The starting design is a 94-residue minibinder that lays its second helix and third strand against a minor capsid protein from Staphylococcus. All structures and binding outcomes here are predictions, untested by experiment.

Target sequence: MIEYNIMQLLQNNDPFEMLFSINYTTEKDNVVTVYSVPSNAPSIYEGVVSEDSFQIVVKSSDFDKATEIAYDIQETLHKLQNVVMQIQLKTKTIPVRVFFIRSLHEPALLGVNDDDVMEYSLNFRAQLKRITDA

Starting binder: SKDDVLEVEEEIVIENGKEVKYIKMNIKSLKQLSKAMKVLEKQIKEVEKNKKLSEETRKKNLRWLKAILKWFKKRKKDNKSSPIKLFFSLIIKQ

Predicted structure:
Amino acid sequence: MIEYNIMQLLQNNDPFEMLFSINYTTEKDNVVTVYSVPSNAPSIYEGVVSEDSFQIVVKSSDFDKATEIAYDIQETLHKLQNVVMQIQLKTKTIPVRVFFIRSLHEPALLGVNDDDVMEYSLNFRAQLKRITDA
Amino acid sequence: SKDDVLEVEEEIVIENGKEVKYIKMNIKSLKQLSKAMKVLEKQIKEVEKNKKLSEETRKKNLRWLKAILKWFKKRKKDNKSSPIKLFFSLIIKQ
Repeated sequence: MIEYNIMQLLQNNDPFEMLFSINYTTEKDNVVTVYSVPSNAPSIYEGVVSEDSFQIVVKSSDFDKATEIAYDIQETLHKLQNVVMQIQLKTKTIPVRVFFIRSLHEPALLGVNDDDVMEYSLNFRAQLKRITDA
Repeated sequence: SKDDVLEVEEEIVIENGKEVKYIKMNIKSLKQLSKAMKVLEKQIKEVEKNKKLSEETRKKNLRWLKAILKWFKKRKKDNKSSPIKLFFSLIIKQ
């Protein structure tokens, strides 16, 4: 649910001119992709707390850049506390309060592929609630 | 001094019927980078002689461990002292 807003936030803070995508990419190098992870169906009812799990994969043949971006993403998302995001649905935007985002583990180096591209996997869980429309 | 000490965290767990070793290092100096290179060299030697791995897994582990070691050698040659956190896993028994 919040994956698009997360991608935009990371793109806006990116000092490395990475390519950003959501749920899909054909880029093999210098790309950050935010993947939606199936979790408990999010509630759209006001006042109901729910969780949103997502994965971020970082790919870069510049190993210093890949490692720095992976940890910068974790730091950026950990700073998100009690923020309101406007979530675009099919026909409307709803306000969602994100209480916090936590990492499920340290940014994990998956390895270096046959094209010498380093890959990191980051996995997060956000606790959130749809709030009253202004 | 504290700059000379590299903190290395290792943990072995069972995942999906396999033994997996997790390694975490915080490298904050060129001296710690040199010690981290020795840790990688040790891991490479252990993977090379590990008879509990398939040949495909051994080749995969060695390939990327050597790529990381090459990366660290480049940073040391270039006198890059910016901090690195590294967290990774190795299958050590299949």

From that helix, the binder's Trp71 rests on a patch around target Phe63, while Arg63 and Arg75 form salt bridges to target Asp114 and Asp64, respectively. On the strand, binder Phe87 makes a backbone hydrogen bond with target Leu109. Each step below makes replacements in the parent sequence, meaning the best design so far.

Q: Binder Phe87 also packs against target Glu106 and Ala108. Does F87M weaken predicted binding?

A: Yes, it does. The binder has no reliable pose, so there are no new contacts to read. Flexible methionine may cover this surface less well than a flat, rigid ring. The parent sequence stays.

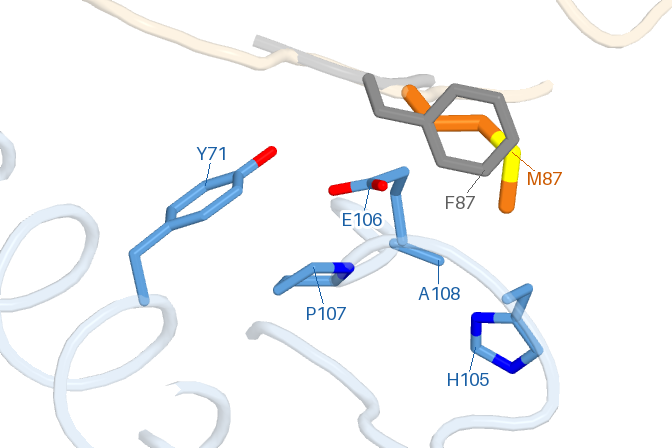
F87M, with the old side chain gray, the new one orange, and target residues including Glu106 and Ala108 blue. Here and below, any dashes link polar atoms that lie close in one sampled model; some don't hold up in repeat predictions, and the text doesn't count them.

Q: Binder Trp71 touches target Phe63, Thr67 and Met118 and hydrogen-bonds to Asp64, while binder Lys85 leans on target Tyr71. Do W71L and K85E help or hurt predicted binding?

A: They hurt badly, leaving no dependable pose. Leucine is smaller and lacks tryptophan's hydrogen-bonding ring nitrogen, and glutamate reverses the charge at 85. Either could be responsible.

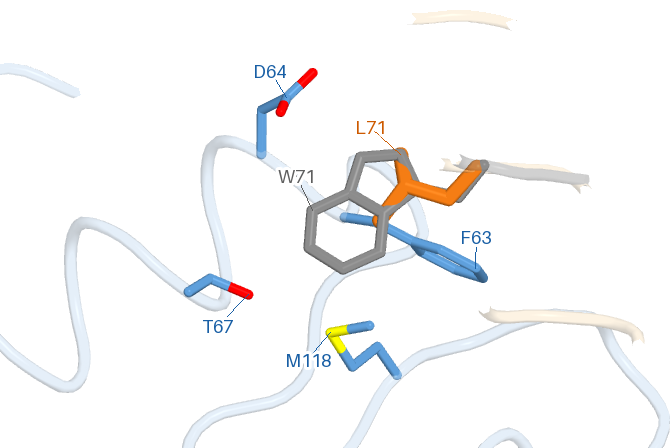
W71L laid onto the earlier pose, beside target Phe63, Asp64, Thr67 and Met118.

Q: Binder Trp64 covers target Gly111 and Val112, and Arg75 pairs with target Asp64. Good or bad for predicted binding: W64F with R75Y?

A: Very bad, and the binder's placement becomes uncertain. Neutral tyrosine cannot make arginine's salt bridge, a plausible cost, though the smaller ring at 64 may also matter.

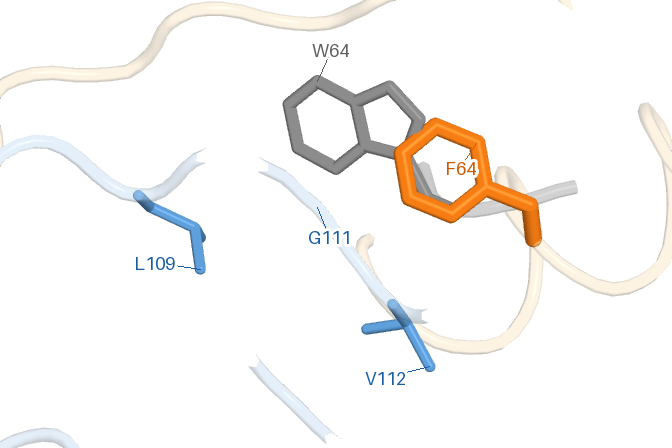
W64F beside target Leu109, Gly111 and Val112.

Q: Met37, in the binder's first helix, has no lasting target contact, while Phe87 lies on target Glu106 and Ala108. Do M37I and F87T weaken predicted binding?

A: Yes, they do. Thr87 only grazes target Leu109, and binder Lys24 and Ile68 stop packing against target Glu106 and Phe63, respectively. Threonine may be too short here, but this step cannot separate the replacements.

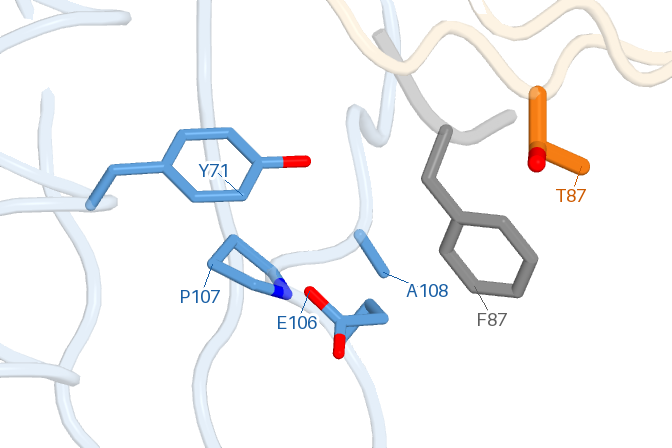
F87T near target Tyr71, Glu106, Pro107 and Ala108.

Q: Tyr22, on the binder's second strand, makes no consistent contact with the target. Does Y22R help or hurt predicted binding?

A: It helps, and joins the parent sequence. Arg22 has no regular partner on the target either, so contacts don't explain the gain. Extra positive charge might suit this acidic site from a distance.

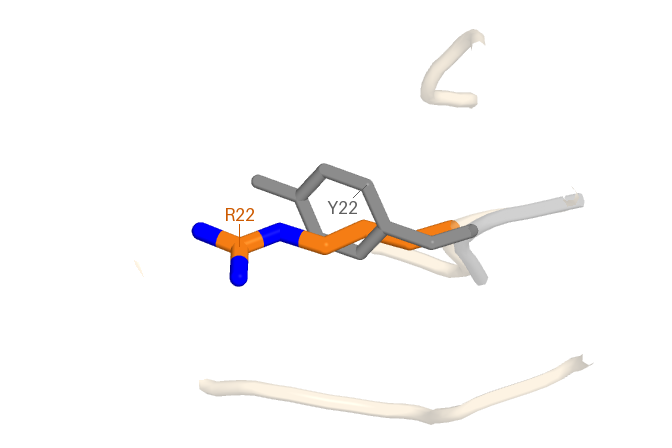
Y22R, with no target residue close enough to draw.

Q: Binder Trp71 sits against target Phe63 and Met118, and both it and Arg75 engage target Asp64. Good or bad for predicted binding: W71Q with R75K?

A: Very bad, with no trustworthy pose. Glutamine can still donate a hydrogen bond and lysine is still positive, which suggests that size and shape matter at one or both positions.

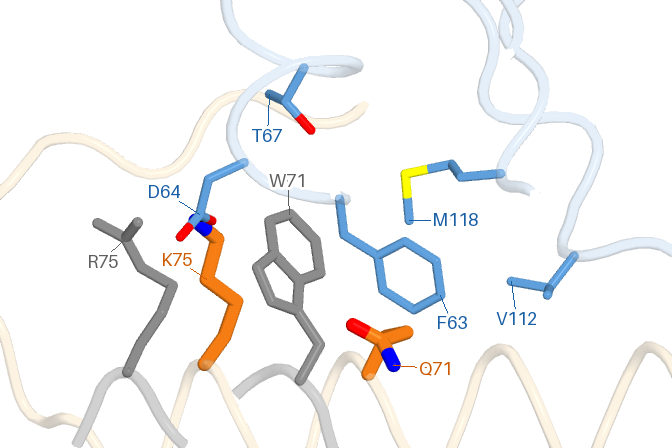
W71Q and R75K near target Phe63, Asp64 and Met118.

Q: In the binder's helices, Ser34 and Asn61 have no stable target contacts, while Trp64 lies over target Leu109, Gly111 and Val112. Do S34A, N61Q and W64M weaken predicted binding?

A: No, they strengthen it, and all three carry forward. Met64 keeps Leu109 and Gly111, and binder Ala67 gains contact with target Phe63. Methionine may let the helix settle better, and alanine and glutamine generally favor helices, but the credit belongs to the group.

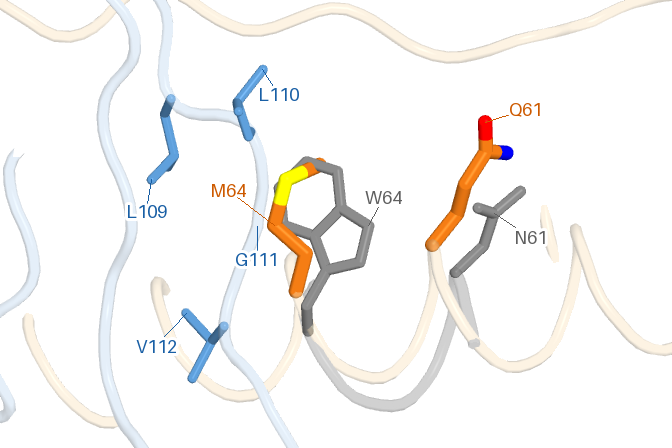
W64M and N61Q with target Leu109 through Val112.

Q: Binder Val5 sits in a loop with no regular target contact, and Ile68, in the second helix, meets target Leu109. Do V5K and I68V help or hurt predicted binding?

A: They help, and both enter the parent sequence. Val68 merely brushes target Leu109 and Met118, and Lys5 finds no lasting partner, so the contacts offer no clear explanation.

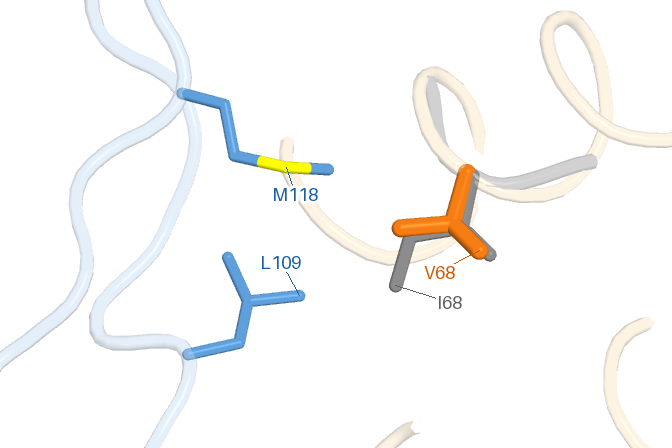
I68V beside target Leu109 and Met118.

Q: Along the binder's second helix, Lys60 has no fixed target partner, Arg63 pairs with target Asp114, and Ala67 touches target Phe63 and Val112. Good or bad for predicted binding: K60V, R63K and A67V?

A: Very bad. Lys63 bridges to target Asp116 instead, Val67 keeps alanine's neighbors, and Val60 stays unengaged. Losing the Asp114 bridge may be costly, as may putting branched valines in a helix.

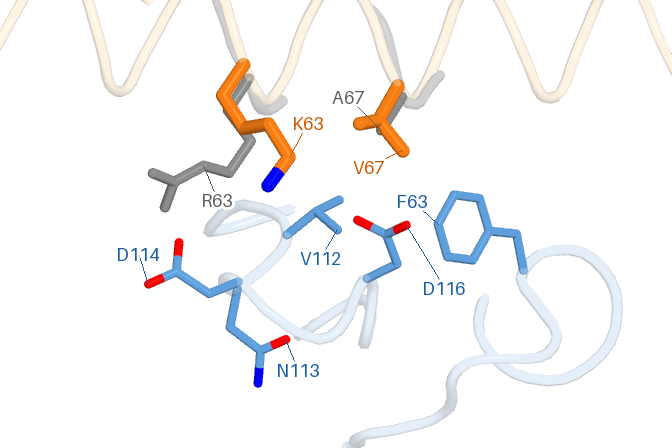
R63K and A67V near target Phe63, Val112, Asp114 and Asp116.

Q: On the binder's third strand, Ile84 skims target Thr67, Lys85 meets target Tyr71, and Phe87 covers target Glu106 and Ala108. Do I84F, K85Y and F87I weaken predicted binding?

A: Yes, greatly. Phe84 and Ile87 keep the old contacts, Tyr85 adds packing on Glu106 and a backbone hydrogen bond to Tyr71, and binder Arg63 gains polar contacts. However, binder Lys24 loses its packing and salt bridge with Glu106. That loss may contribute, though the contacts alone hardly explain such a drop.

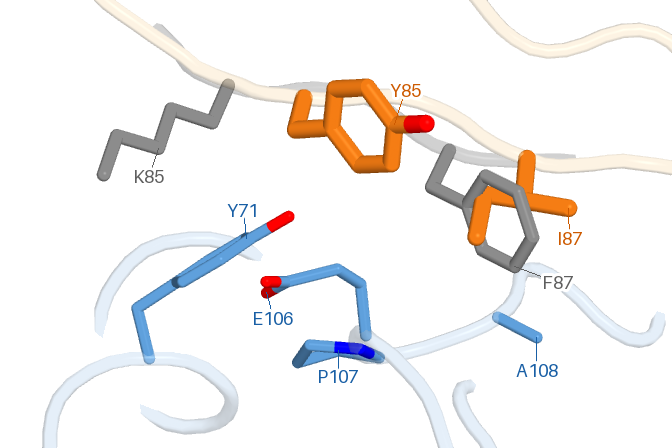
F87I and K85Y beside target Tyr71, Glu106 and Ala108.

Q: Binder Phe87 meets target Glu106 and Ala108 and bonds to the backbone of Leu109. Does F87T alone help or hurt predicted binding?

A: It hurts. Thr87 preserves the backbone hydrogen bond but gives up the packing, suggesting that the ring adds something beyond the pairing of the strands.

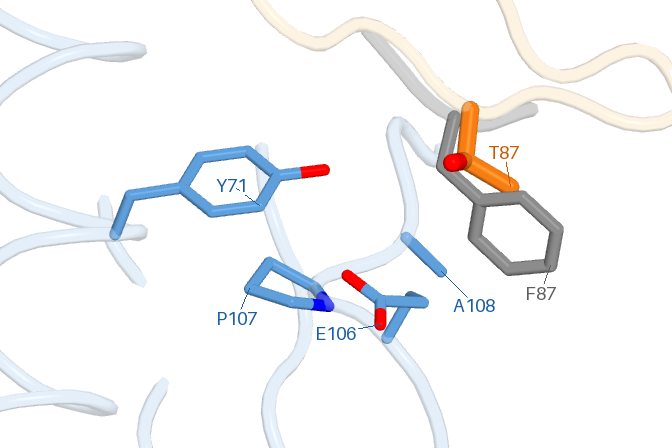
F87T with target Tyr71, Glu106, Pro107 and Ala108.

Q: Binder Trp71 nestles among target Phe63, Asp64, Thr67 and Met118. Good or bad for predicted binding: W71K?

A: Very bad, and no convincing pose emerges. Lysine could in principle pair with Asp64, but its thin, charged chain probably cannot replace a broad ring against the nonpolar neighbors. This step isolates the tryptophan's importance.

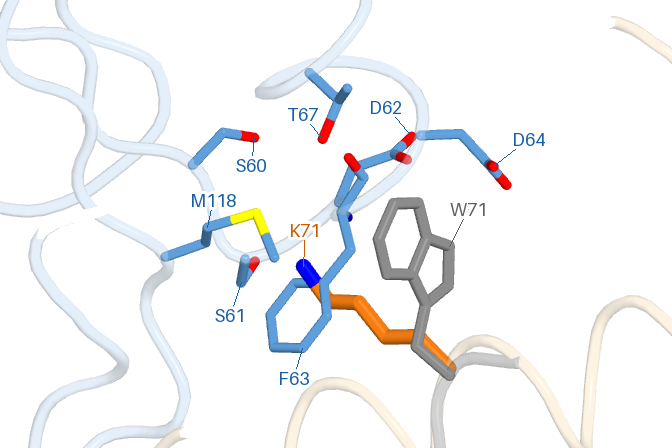
W71K laid onto the earlier pose, near target Phe63, Asp64, Thr67 and Met118.

Q: Phe88, on the binder's third strand, presses against target Leu109. Does F88M weaken predicted binding?

A: Yes, it does. Met88 hardly reaches Leu109, and binder Leu86 loses its own contact there. The ring may hold this small hydrophobic cluster together.

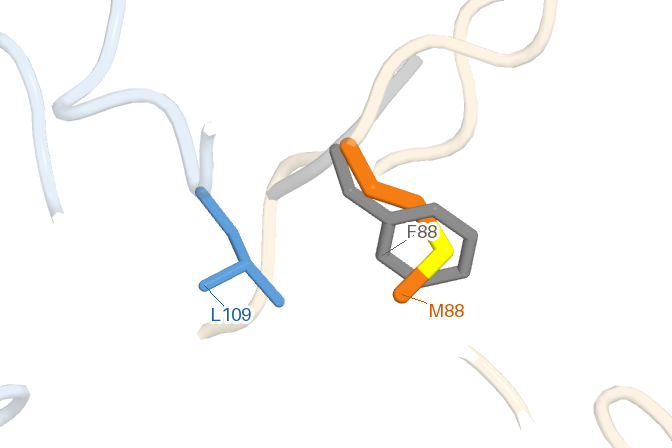
F88M beside target Leu109.

Q: Binder Arg63 and Arg75 form salt bridges with target Asp114 and Asp64. Do R63S and R75N help or hurt predicted binding?

A: They hurt severely. Both bridges vanish, leaving Ser63 just grazing target Val112 and Asn75 just grazing Asp64. These short, neutral side chains likely lack the reach and charge that the aspartates call for.

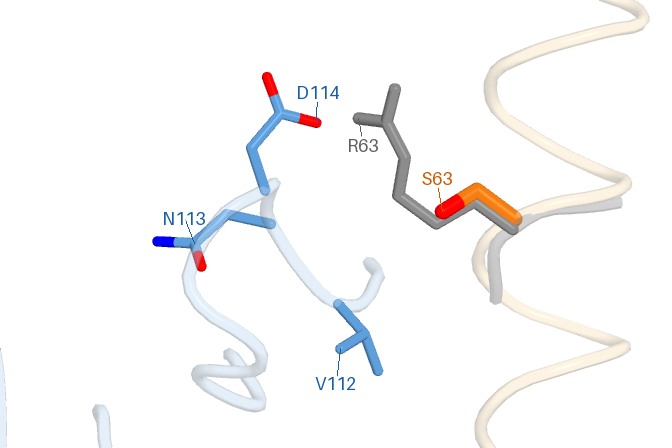
R63S near target Val112, Asn113 and Asp114.

Q: Binder Trp71 covers the patch around target Phe63, loop residue Ser82 has no persistent target contact, and Phe87 rests on target Glu106 and Ala108. Good or bad for predicted binding: W71L, S82P and F87R?

A: Very bad, and the binder cannot be placed reliably. Removing aromatic rings from both helix and strand is the likely cause, though proline might also distort the loop.

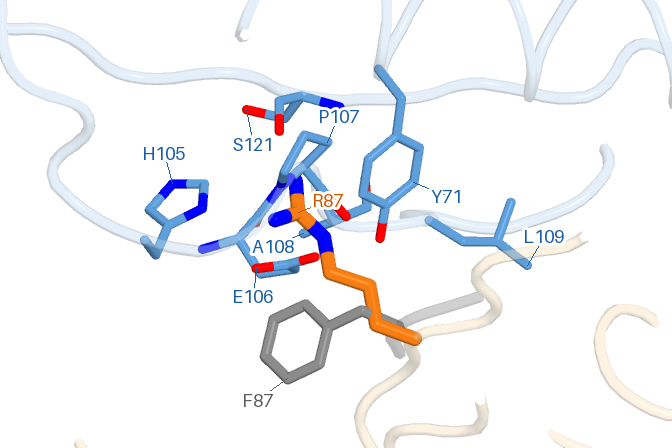
F87R laid onto the earlier pose, near target Glu106, Ala108 and Leu109.

Q: Binder Arg75 bridges to target Asp64. Does R75K alone weaken predicted binding?

A: Yes, greatly. Lys75 keeps the bridge, but the pose shifts. Binder Lys24 and Lys80 lose their bridges to target Glu106 and Asp64, and target Tyr71 meets binder Phe87 instead of Lys85. Arginine's longer reach and flat, forked tip may set a geometry that charge alone cannot.

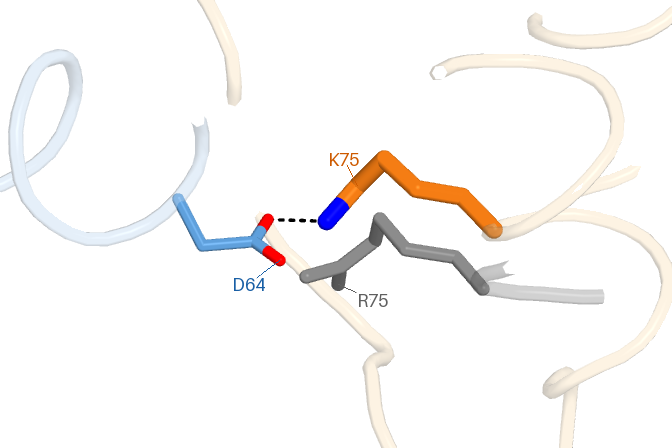
R75K beside target Asp64.

Q: Binder Ala67 tucks against target Phe63 and Val112. Does A67M help or hurt predicted binding?

A: Neither, so the parent sequence keeps alanine. Met67 retains those neighbors and reaches target Asp116, while binder Arg63 adds a bridge to Asp116 and hydrogen bonds to the target backbone. There seems to be room here, but filling it brings no clear benefit.

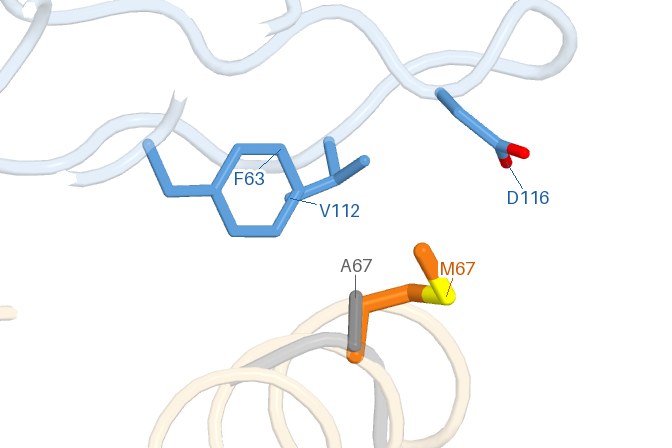
A67M with target Phe63, Val112 and Asp116.

Q: Binder Met64 lies on target Leu109 and Gly111, and Phe87 on target Glu106 and Ala108. Good or bad for predicted binding: M64E with F87D?

A: Very bad. The pose moves, Glu64 only skims target Val112 through Asp114, and Asp87 keeps just the backbone bond. Binder Lys60 and Lys85 find new partners, but Lys24 lets go of target Glu106, and Ala67 of target Phe63. The new acids probably suit the nonpolar surface poorly and repel the target's own.

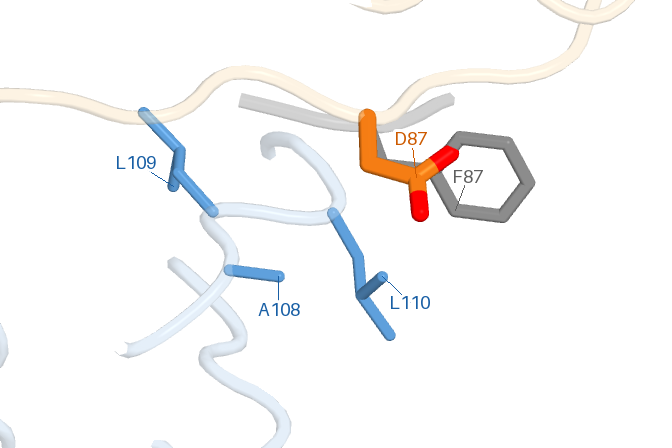
F87D, with the old binder laid onto the new pose, near target Ala108, Leu109 and Leu110.

The best design overall carries V5K, Y22R, S34A, N61Q, W64M and I68V. Its interface is modelled with confidence, and it is predicted to bind far better than the start.

Final binder: SKDDKLEVEEEIVIENGKEVKRIKMNIKSLKQLAKAMKVLEKQIKEVEKNKKLSEETRKKQLRMLKAVLKWFKKRKKDNKSSPIKLFFSLIIKQ

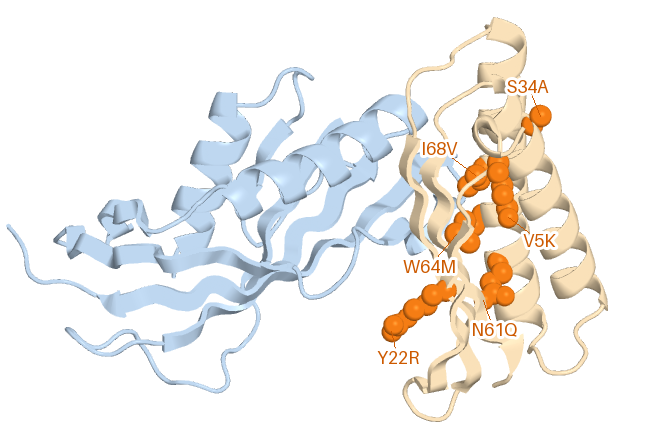
The final complex, with the target pale blue, the binder pale orange, and side chains that differ from the start as orange spheres.

The predictions favor a binder whose helix offers tryptophan at 71, to cover the patch around target Phe63 and hydrogen-bond to Asp64, and arginine at 75, where even lysine fares much worse. On the strand, they favor phenylalanines at 87 and 88, against target Glu106, Ala108 and Leu109, along with the backbone bond to Leu109. Around this core, binder Lys24, Arg63 and Lys80 answer the target's acids, though none is tested alone.

Methionine at binder position 64 and valine at 68 suit the surface near target Leu109, with the caveat that each arrives alongside other replacements, and position 67 accepts alanine or methionine. The predictions argue against trading away the rings at 71, 87 and 88, shortening the interface arginines, or bringing negative charge to this already acidic site.